# Reading an antibody's interface with a bacterial target

The binder covers two helical stretches of its target, a bacterial protein known as Pathogenicity locus, together with the neighboring loops.

Target sequence: MSDFKKIPYVGEATEADLLALGYEDIASLKGADPDEMYERTRALGRGSDRCILYVYRMVCYYANTPHPDKAKLKWWIWKD

Starting antibody Fv: VH: EVQLVQSGAEVKKPGESLKISCKGSGYNFKFSYIGWVRQMPGKGLEWMGDINPRISWITYSEKFKVQVTISADKSISTAYLQWSSLKASDTAMYYCARREIGPKPSPGFYFDYWGQGTLVTVSS VL: DIVMTQTPLSLSVTPGQPASISCRSSQSIEYSFGYTFLHWYLQKPGQSPQLLIYKVSNRASGVPDRFSGSGSGTDFTLKISRVEAEDVGVYYCSQFYLGMTTFGQGTKVEIK

The two are predicted to dock like this:
């Protein structure tokens, strides 16, 4: 099983979306581009809800930040 | 090197079941998509569907979604295409192929590696 | 379903001469960020298909530069600047859109 659910607000649906894009674990998200990830999710027909993009922004922040700020682990603050 | 090795040719009668296989090697099988493509004798290529083996996520062509079952066993790096009741019109060559999904350098969603094909002949 | 229409369906070419194959989609396959997942495959006699061109104009690894792809909107073209004997086979365009793929009918290229 992946470690993605260690990230706040990441459940089975988000885990599946990340696995569908070919990411194995949180470490594999280092250097990933959340806009590019969202484009791939859309291209696969998985959905076009912009909340998906906001979650991707948050998980990429988490993956690239050794000591993430808890306030930044709320996906909705990553909206445009 | 990436390889997709398919099961051998099949000769079947109408009404029989069949499950053909596609074994991937030389890459991490569970993190890539496998597509199935039909080619009827003397005809062109027809996409049947894709599977993501990691999450068993399947997308079918509308034409084929009630005709076949796509599945995978990631523990042995193998994807499957299955019929519950073959028809003579199922006589064709069946290819599996790996679908590239990115991110490097950007997604393409093309089939970059193809199996050798499995010839299925269904006749009375 | 998105229909991909190739013309011509058959092409007989003198060695060393150019060849051109058209592929038209029944609707736009372009994403809002400009990506177009239009690809070309070659199936040589007795072989599995192989990738030739991806995303309209990018050559796959090992594909000679005599092959080029172009197009936009619904109209796409594969060109072979100088056809060689090894180029014989059936050429297919394909598209990927919202998880679905369709192929063109194929264009058989022969040497005369």

Binder residues carry HC for the heavy chain or LC for the light chain; unprefixed residues belong to the target. Numbering runs sequentially along each chain, not by an antibody scheme. All structures and binding effects here are computed, not measured.

## The heavy-chain rim and the light-chain loops

Trial 1. If we swap in HC Y33F + LC S32W, does the binder hold the target any differently?

Result: Yes, its predicted hold is far weaker, so the starting design stays. HC Y33 hydrogen-bonds to the A20 backbone and rests on L44, while LC S32 hydrogen-bonds to R42. Both edits remove a hydroxyl, and tryptophan adds bulk. The variant cannot be placed reliably, so either edit could be responsible.

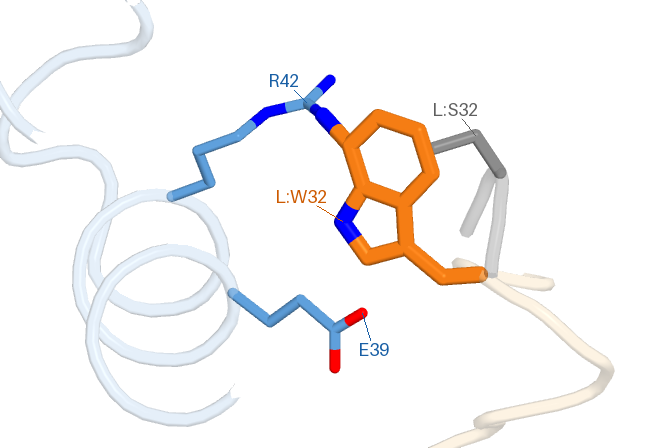
LC S32W near target E39 and R42, with the old side chain gray, the new one orange and target residues blue. Dashes in these pictures mark polar contacts in a single prediction; the text counts only contacts that most of the models share.

Trial 2. Is LC L98D affinity-enhancing, affinity-reducing or neutral?

Result: Predicted to be about neutral, and not kept. Leucine's contact with G45 disappears, but aspartate preserves the backbone-to-backbone hydrogen bond with A43. The main chain seems to matter more than the side chain here.

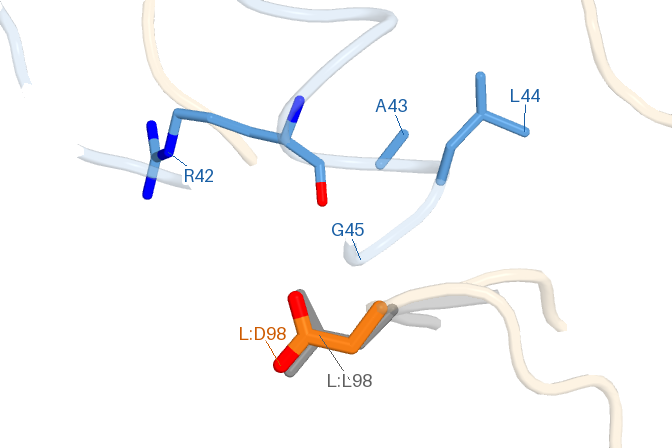
LC L98D beside target R42, A43, L44 and G45.

Trial 3. What binding outcome is expected for HC P107G + LC F33A + LC L98T?

Result: Likely impaired relative to the starting design, which stays. HC P107 lies against R40, whereas glycine only grazes E36 and R40. LC F33 meets E39, whereas alanine finds no lasting contact. LC T98 keeps the A43 bond but loses G45. Reduced packing plausibly outweighs new contacts elsewhere with G22 and R42.

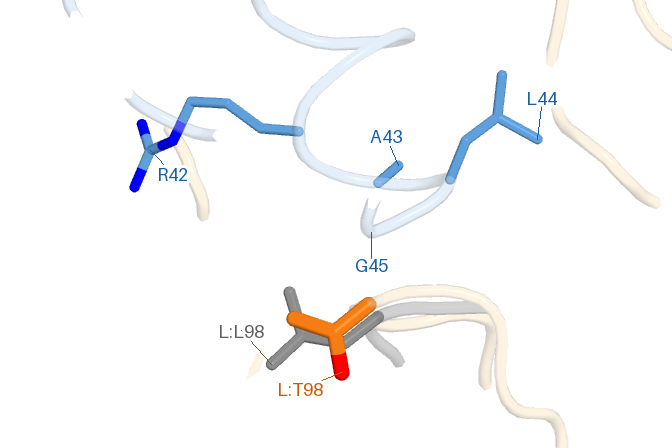
LC L98T beside target R42, A43, L44 and G45.

Trial 4. Were the binder to carry HC F31M, how would it fare?

Result: Better, by prediction, and it becomes the best design so far. Phenylalanine touches E24; methionine reaches both G22 and E24, and HC N28 gains a hydrogen bond to E24. A flexible side chain may follow this target loop more closely than a rigid ring.

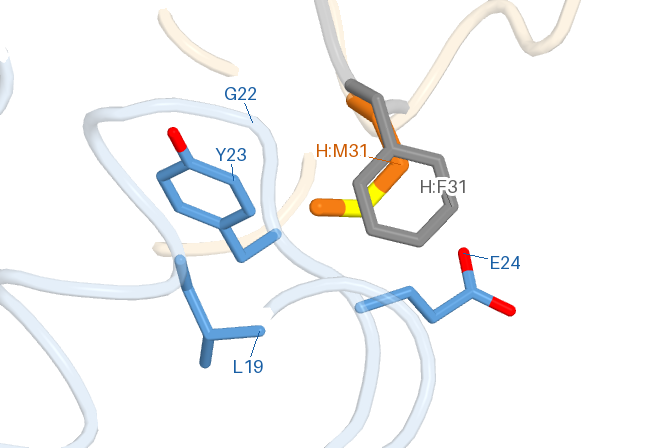
HC F31M with target L19, G22, Y23 and E24.

## The center, around target A20, R40 and L44

Trial 5. Should I prioritize HC K30L + HC G102R + HC F109R?

Result: No, predicted binding falls steeply. Beforehand, HC K30 brushes E24, HC G102 brushes L21 and R40, and HC F109 nestles against R40, A43 and L44. No dependable structure emerges for the variant, but losing that ring while placing two positive charges near R40 is a plausible cause.

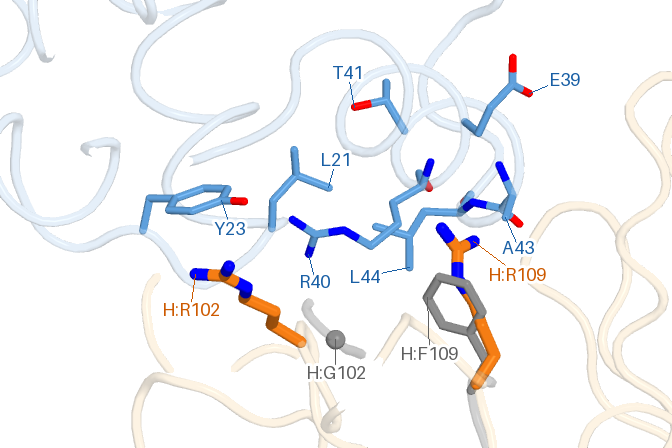
HC F109R + HC G102R laid onto the earlier design's pose, near target L21, R40, A43 and L44.

Trial 6. I'm considering ordering HC W57I. Does it bind better or worse than the best design so far?

Result: Far worse in the prediction, so tryptophan stays. Its broad ring spans A20, L44 and R46, while isoleucine scarcely reaches R46. The bond from HC N28 to E24 also goes. Hydrophobicity alone appears insufficient without the ring's reach.

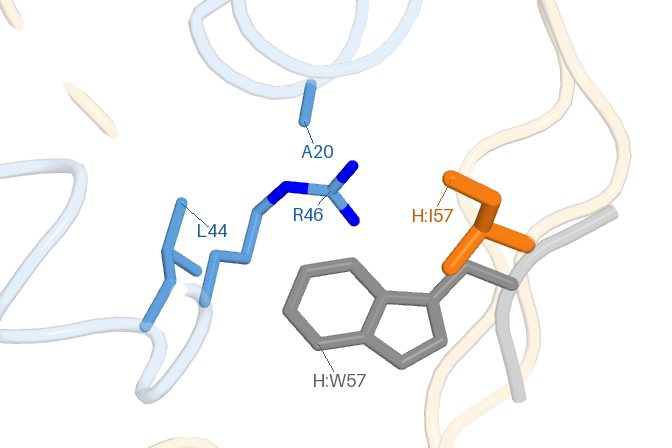
HC W57I with target A20, L44 and R46.

Trial 7. Does swapping in HC F109E change the binder's hold?

Result: Yes, the modelled hold weakens, and the edit is dropped. Glutamate forms a salt bridge with R40 but gives up phenylalanine's packing against R40, A43 and L44. Even with new contacts elsewhere, pairing charges apparently cannot repay the loss of nonpolar cover.

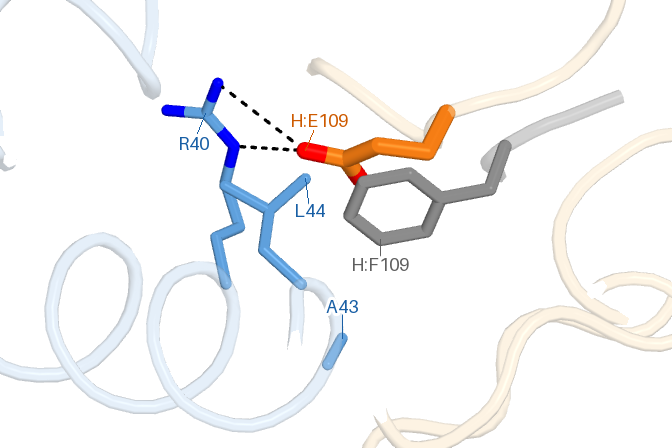
HC F109E with target R40, A43 and L44.

Trial 8. How should we classify the effect of HC I55V + LC F37N + LC G99R on affinity?

Result: Predicted to be strongly affinity-reducing, and not kept. HC I55 contacts L19 and A20, LC F37 rests on A43, and LC G99 bonds to the A43 backbone. The edits shrink two nonpolar side chains and add bulk at a close backbone approach. The variant's placement is uncertain, so contacts cannot settle the cause.

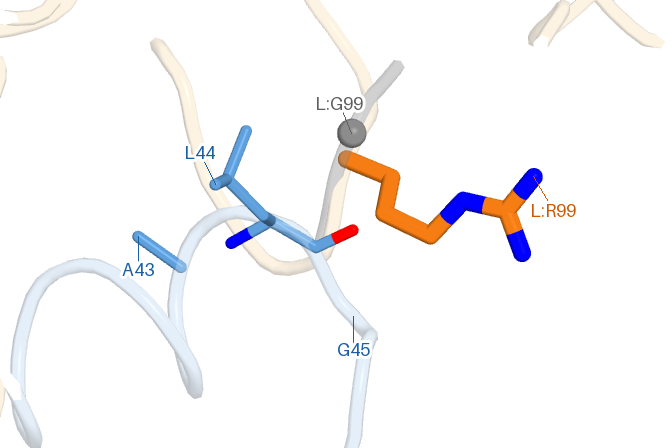
LC G99R near target A43, L44 and G45.

## The acidic edge, around target E36 and E39

Trial 9. What do we expect from LC S32G + LC L98D?

Result: Improved predicted binding, and both edits carry forward. LC S32 now only skims R42, whereas glycine makes a backbone hydrogen bond to E39. LC D98 again keeps the A43 bond and loses G45. Nearby, LC F33 gains D35 and LC Y35 gains E36, although HC I101 loses its R40 bond and HC F109 leaves A43. Since LC L98D alone is neutral in an earlier background, glycine is the likelier contributor, perhaps by letting the loop settle.

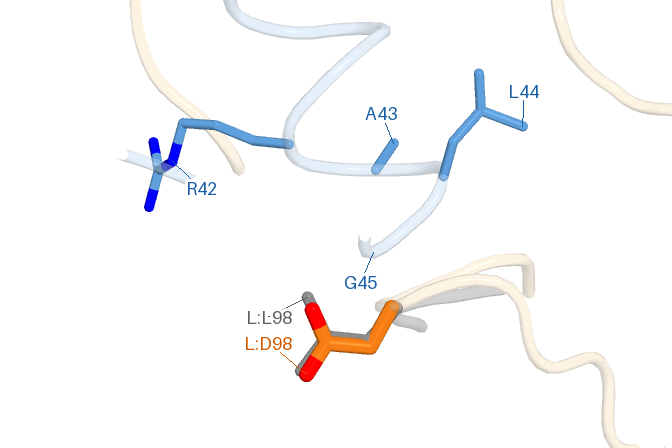
LC L98D with target R42, A43, L44 and G45.

Trial 10. How would a binder carrying HC R54V + LC G32K + LC F37Y fare?

Result: It is expected to do worse than the best design so far, which stays. HC V54 still meets L19, and LC Y37 still meets A43. LC K32 touches E39 but loses the backbone bond and brings positive charge near R50, a possible penalty. HC W57 also shifts from A16 and A20 to L44.

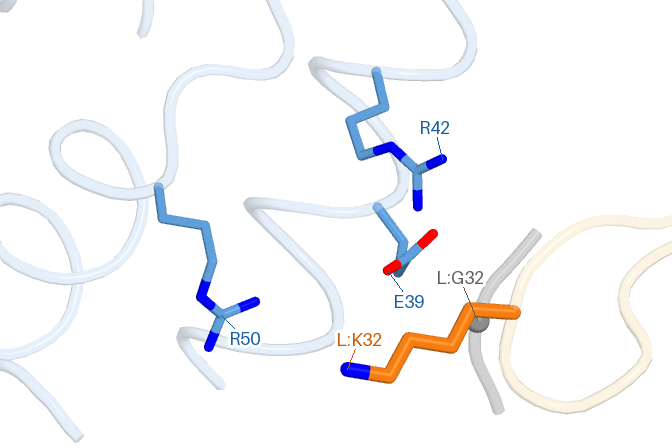
LC G32K with target E39, R42 and R50.

Trial 11. Does HC P105T + HC S106D + LC Y35L deserve priority?

Result: Yes, predicted binding rises, and all three edits are kept. Neither heavy-chain position contacts the target consistently, before or after. LC Y35 lies against E36 and E39, while leucine only grazes them and R40. Elsewhere, HC I101 gains L21 and recovers its R40 bond, and LC F33 reaches D33. The edited residues' own contacts do not explain the gain, which may be indirect.

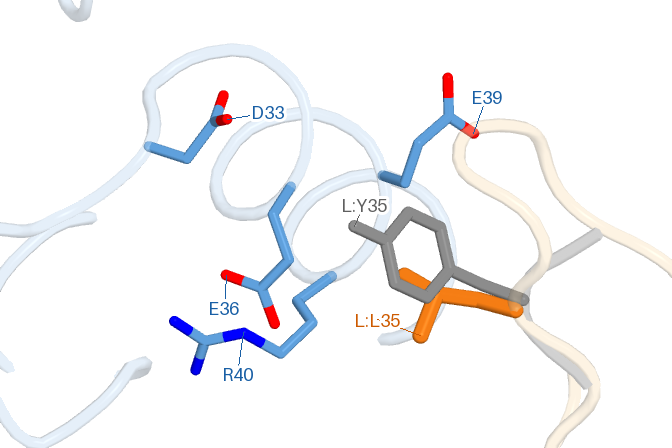
LC Y35L with target D33, E36, E39 and R40.

Trial 12. If I order HC M31D + LC G32D + LC L35D, will it bind better or worse?

Result: Far worse, as computed, so none is kept. HC M31 sits against G22 and E24, LC G32 bonds to E39, and LC L35 lies near E36 and E39. Each aspartate would therefore face an acidic residue. Repulsion is a reasonable inference, though no reliable structure confirms it.

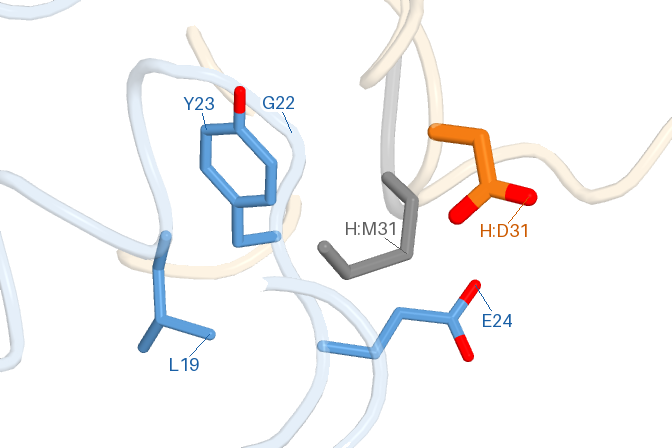
HC M31D near target L19, G22, Y23 and E24.

## Target R46, R40 and their surroundings

Trial 13. With HC W57R + HC I58V + LC G99E swapped in, does the hold change?

Result: Yes, it is predicted to weaken greatly, and the edits are discarded. Arginine replaces tryptophan's packing on A20 and R46 with a like charge beside R46. HC V58 loses the backbone bond to R46, while LC E99 keeps its A43 bond and adds contact with L44. HC Y33 and HC I55 both lose their A20 contacts, suggesting trouble mainly on the heavy-chain side.

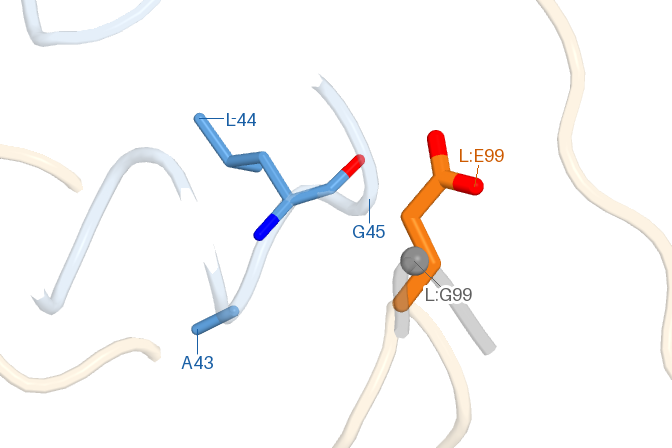
LC G99E with target A43, L44 and G45.

Trial 14. Is HC P107N + LC F33S + LC Y97T enhancing, reducing or neutral for affinity?

Result: Roughly neutral in the prediction, and not adopted. HC N107 keeps proline's contact with R40 and adds a hydrogen bond, while HC I101 loses its own. LC S33 retains E36 but not D33 or D35. LC T97, like the tyrosine, hardly meets A43. Gains and losses may cancel.

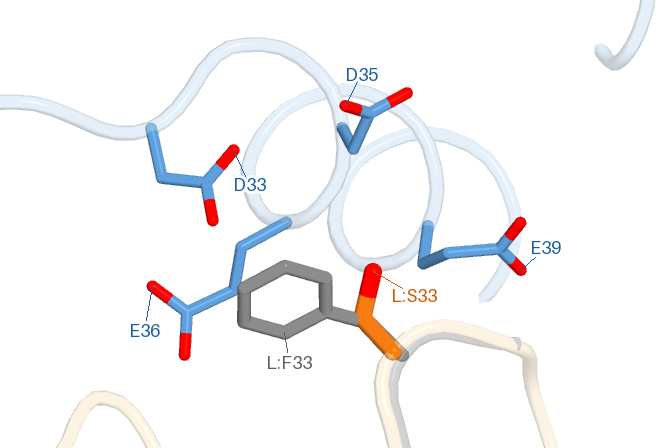
LC F33S with target D33, D35, E36 and E39.

Trial 15. What is the expected outcome of HC M31F + HC P107S + LC F37Y?

Result: Predicted binding is impaired, so the best design so far stands. HC F31 keeps E24 but loses G22, and the HC N28 bond disappears, mirroring trial 4. HC S107 loosens the contact with R40, while LC Y37 stays on A43. Reversing the methionine edit probably contributes, though it is not isolated here.

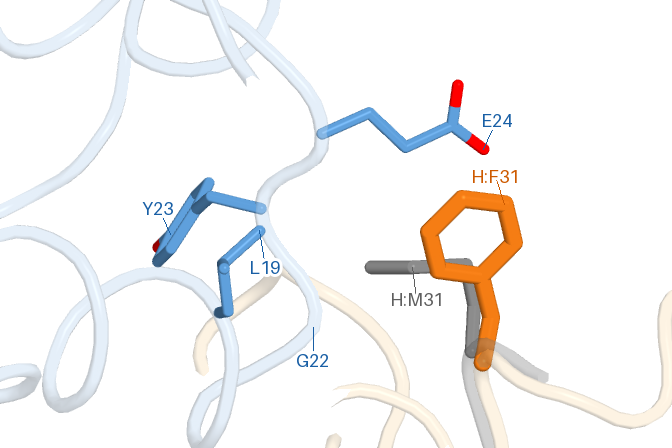
HC M31F with target L19, G22, Y23 and E24.

Trial 16. Were the binder to carry HC P107W + LC F33H, how would it compare?

Result: Worse, by prediction, and neither edit is kept. HC W107 retains R40, adds Y23 and hydrogen-bonds to the L21 backbone. LC H33 keeps D35 and E36 but loses D33. Meanwhile HC N28 and HC I101 lose their hydrogen bonds, and HC P103 leaves G22. The larger ring may win its contacts at its neighbors' expense.

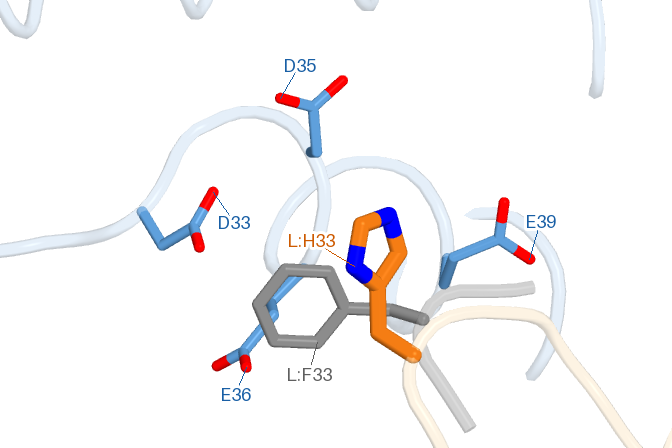
LC F33H with target D33, D35, E36 and E39.

## The whole interface

The overall best design comes from trial 11 and carries HC F31M + HC P105T + HC S106D + LC S32G + LC Y35L + LC L98D. It is predicted to bind far better than the start, with a confidently modelled interface.

Final sequence: VH: EVQLVQSGAEVKKPGESLKISCKGSGYNFKMSYIGWVRQMPGKGLEWMGDINPRISWITYSEKFKVQVTISADKSISTAYLQWSSLKASDTAMYYCARREIGPKTDPGFYFDYWGQGTLVTVSS VL: DIVMTQTPLSLSVTPGQPASISCRSSQSIEYGFGLTFLHWYLQKPGQSPQLLIYKVSNRASGVPDRFSGSGSGTDFTLKISRVEAEDVGVYYCSQFYDGMTTFGQGTKVEIK

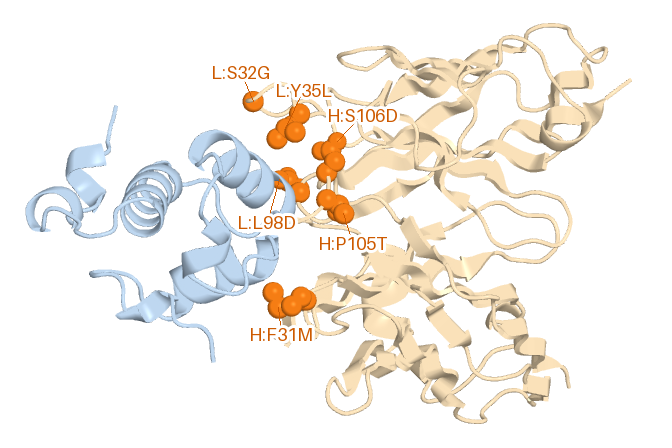
The final complex, with the target pale blue, the binder pale orange and side chains that differ from the start as orange spheres.

At the center, the predictions favor aromatic side chains: HC W57 against A20 and R46, and HC F109 against R40 and L44. HC Y33, HC I55, HC I101, LC F37 and LC F96 add nonpolar packing, though none is tested alone. The backbones of LC D98 and LC G99 bond to A43.

At the rims, they favor flexible methionine at HC 31 and, less certainly, glycine at LC 32, with LC F33 covering the acidic edge. They disfavor shrinking or charging the central aromatics, even for a salt bridge. Combined edits also suggest avoiding acidic side chains beside E24, E36 and E39, and basic ones beside R40, R46 and R50.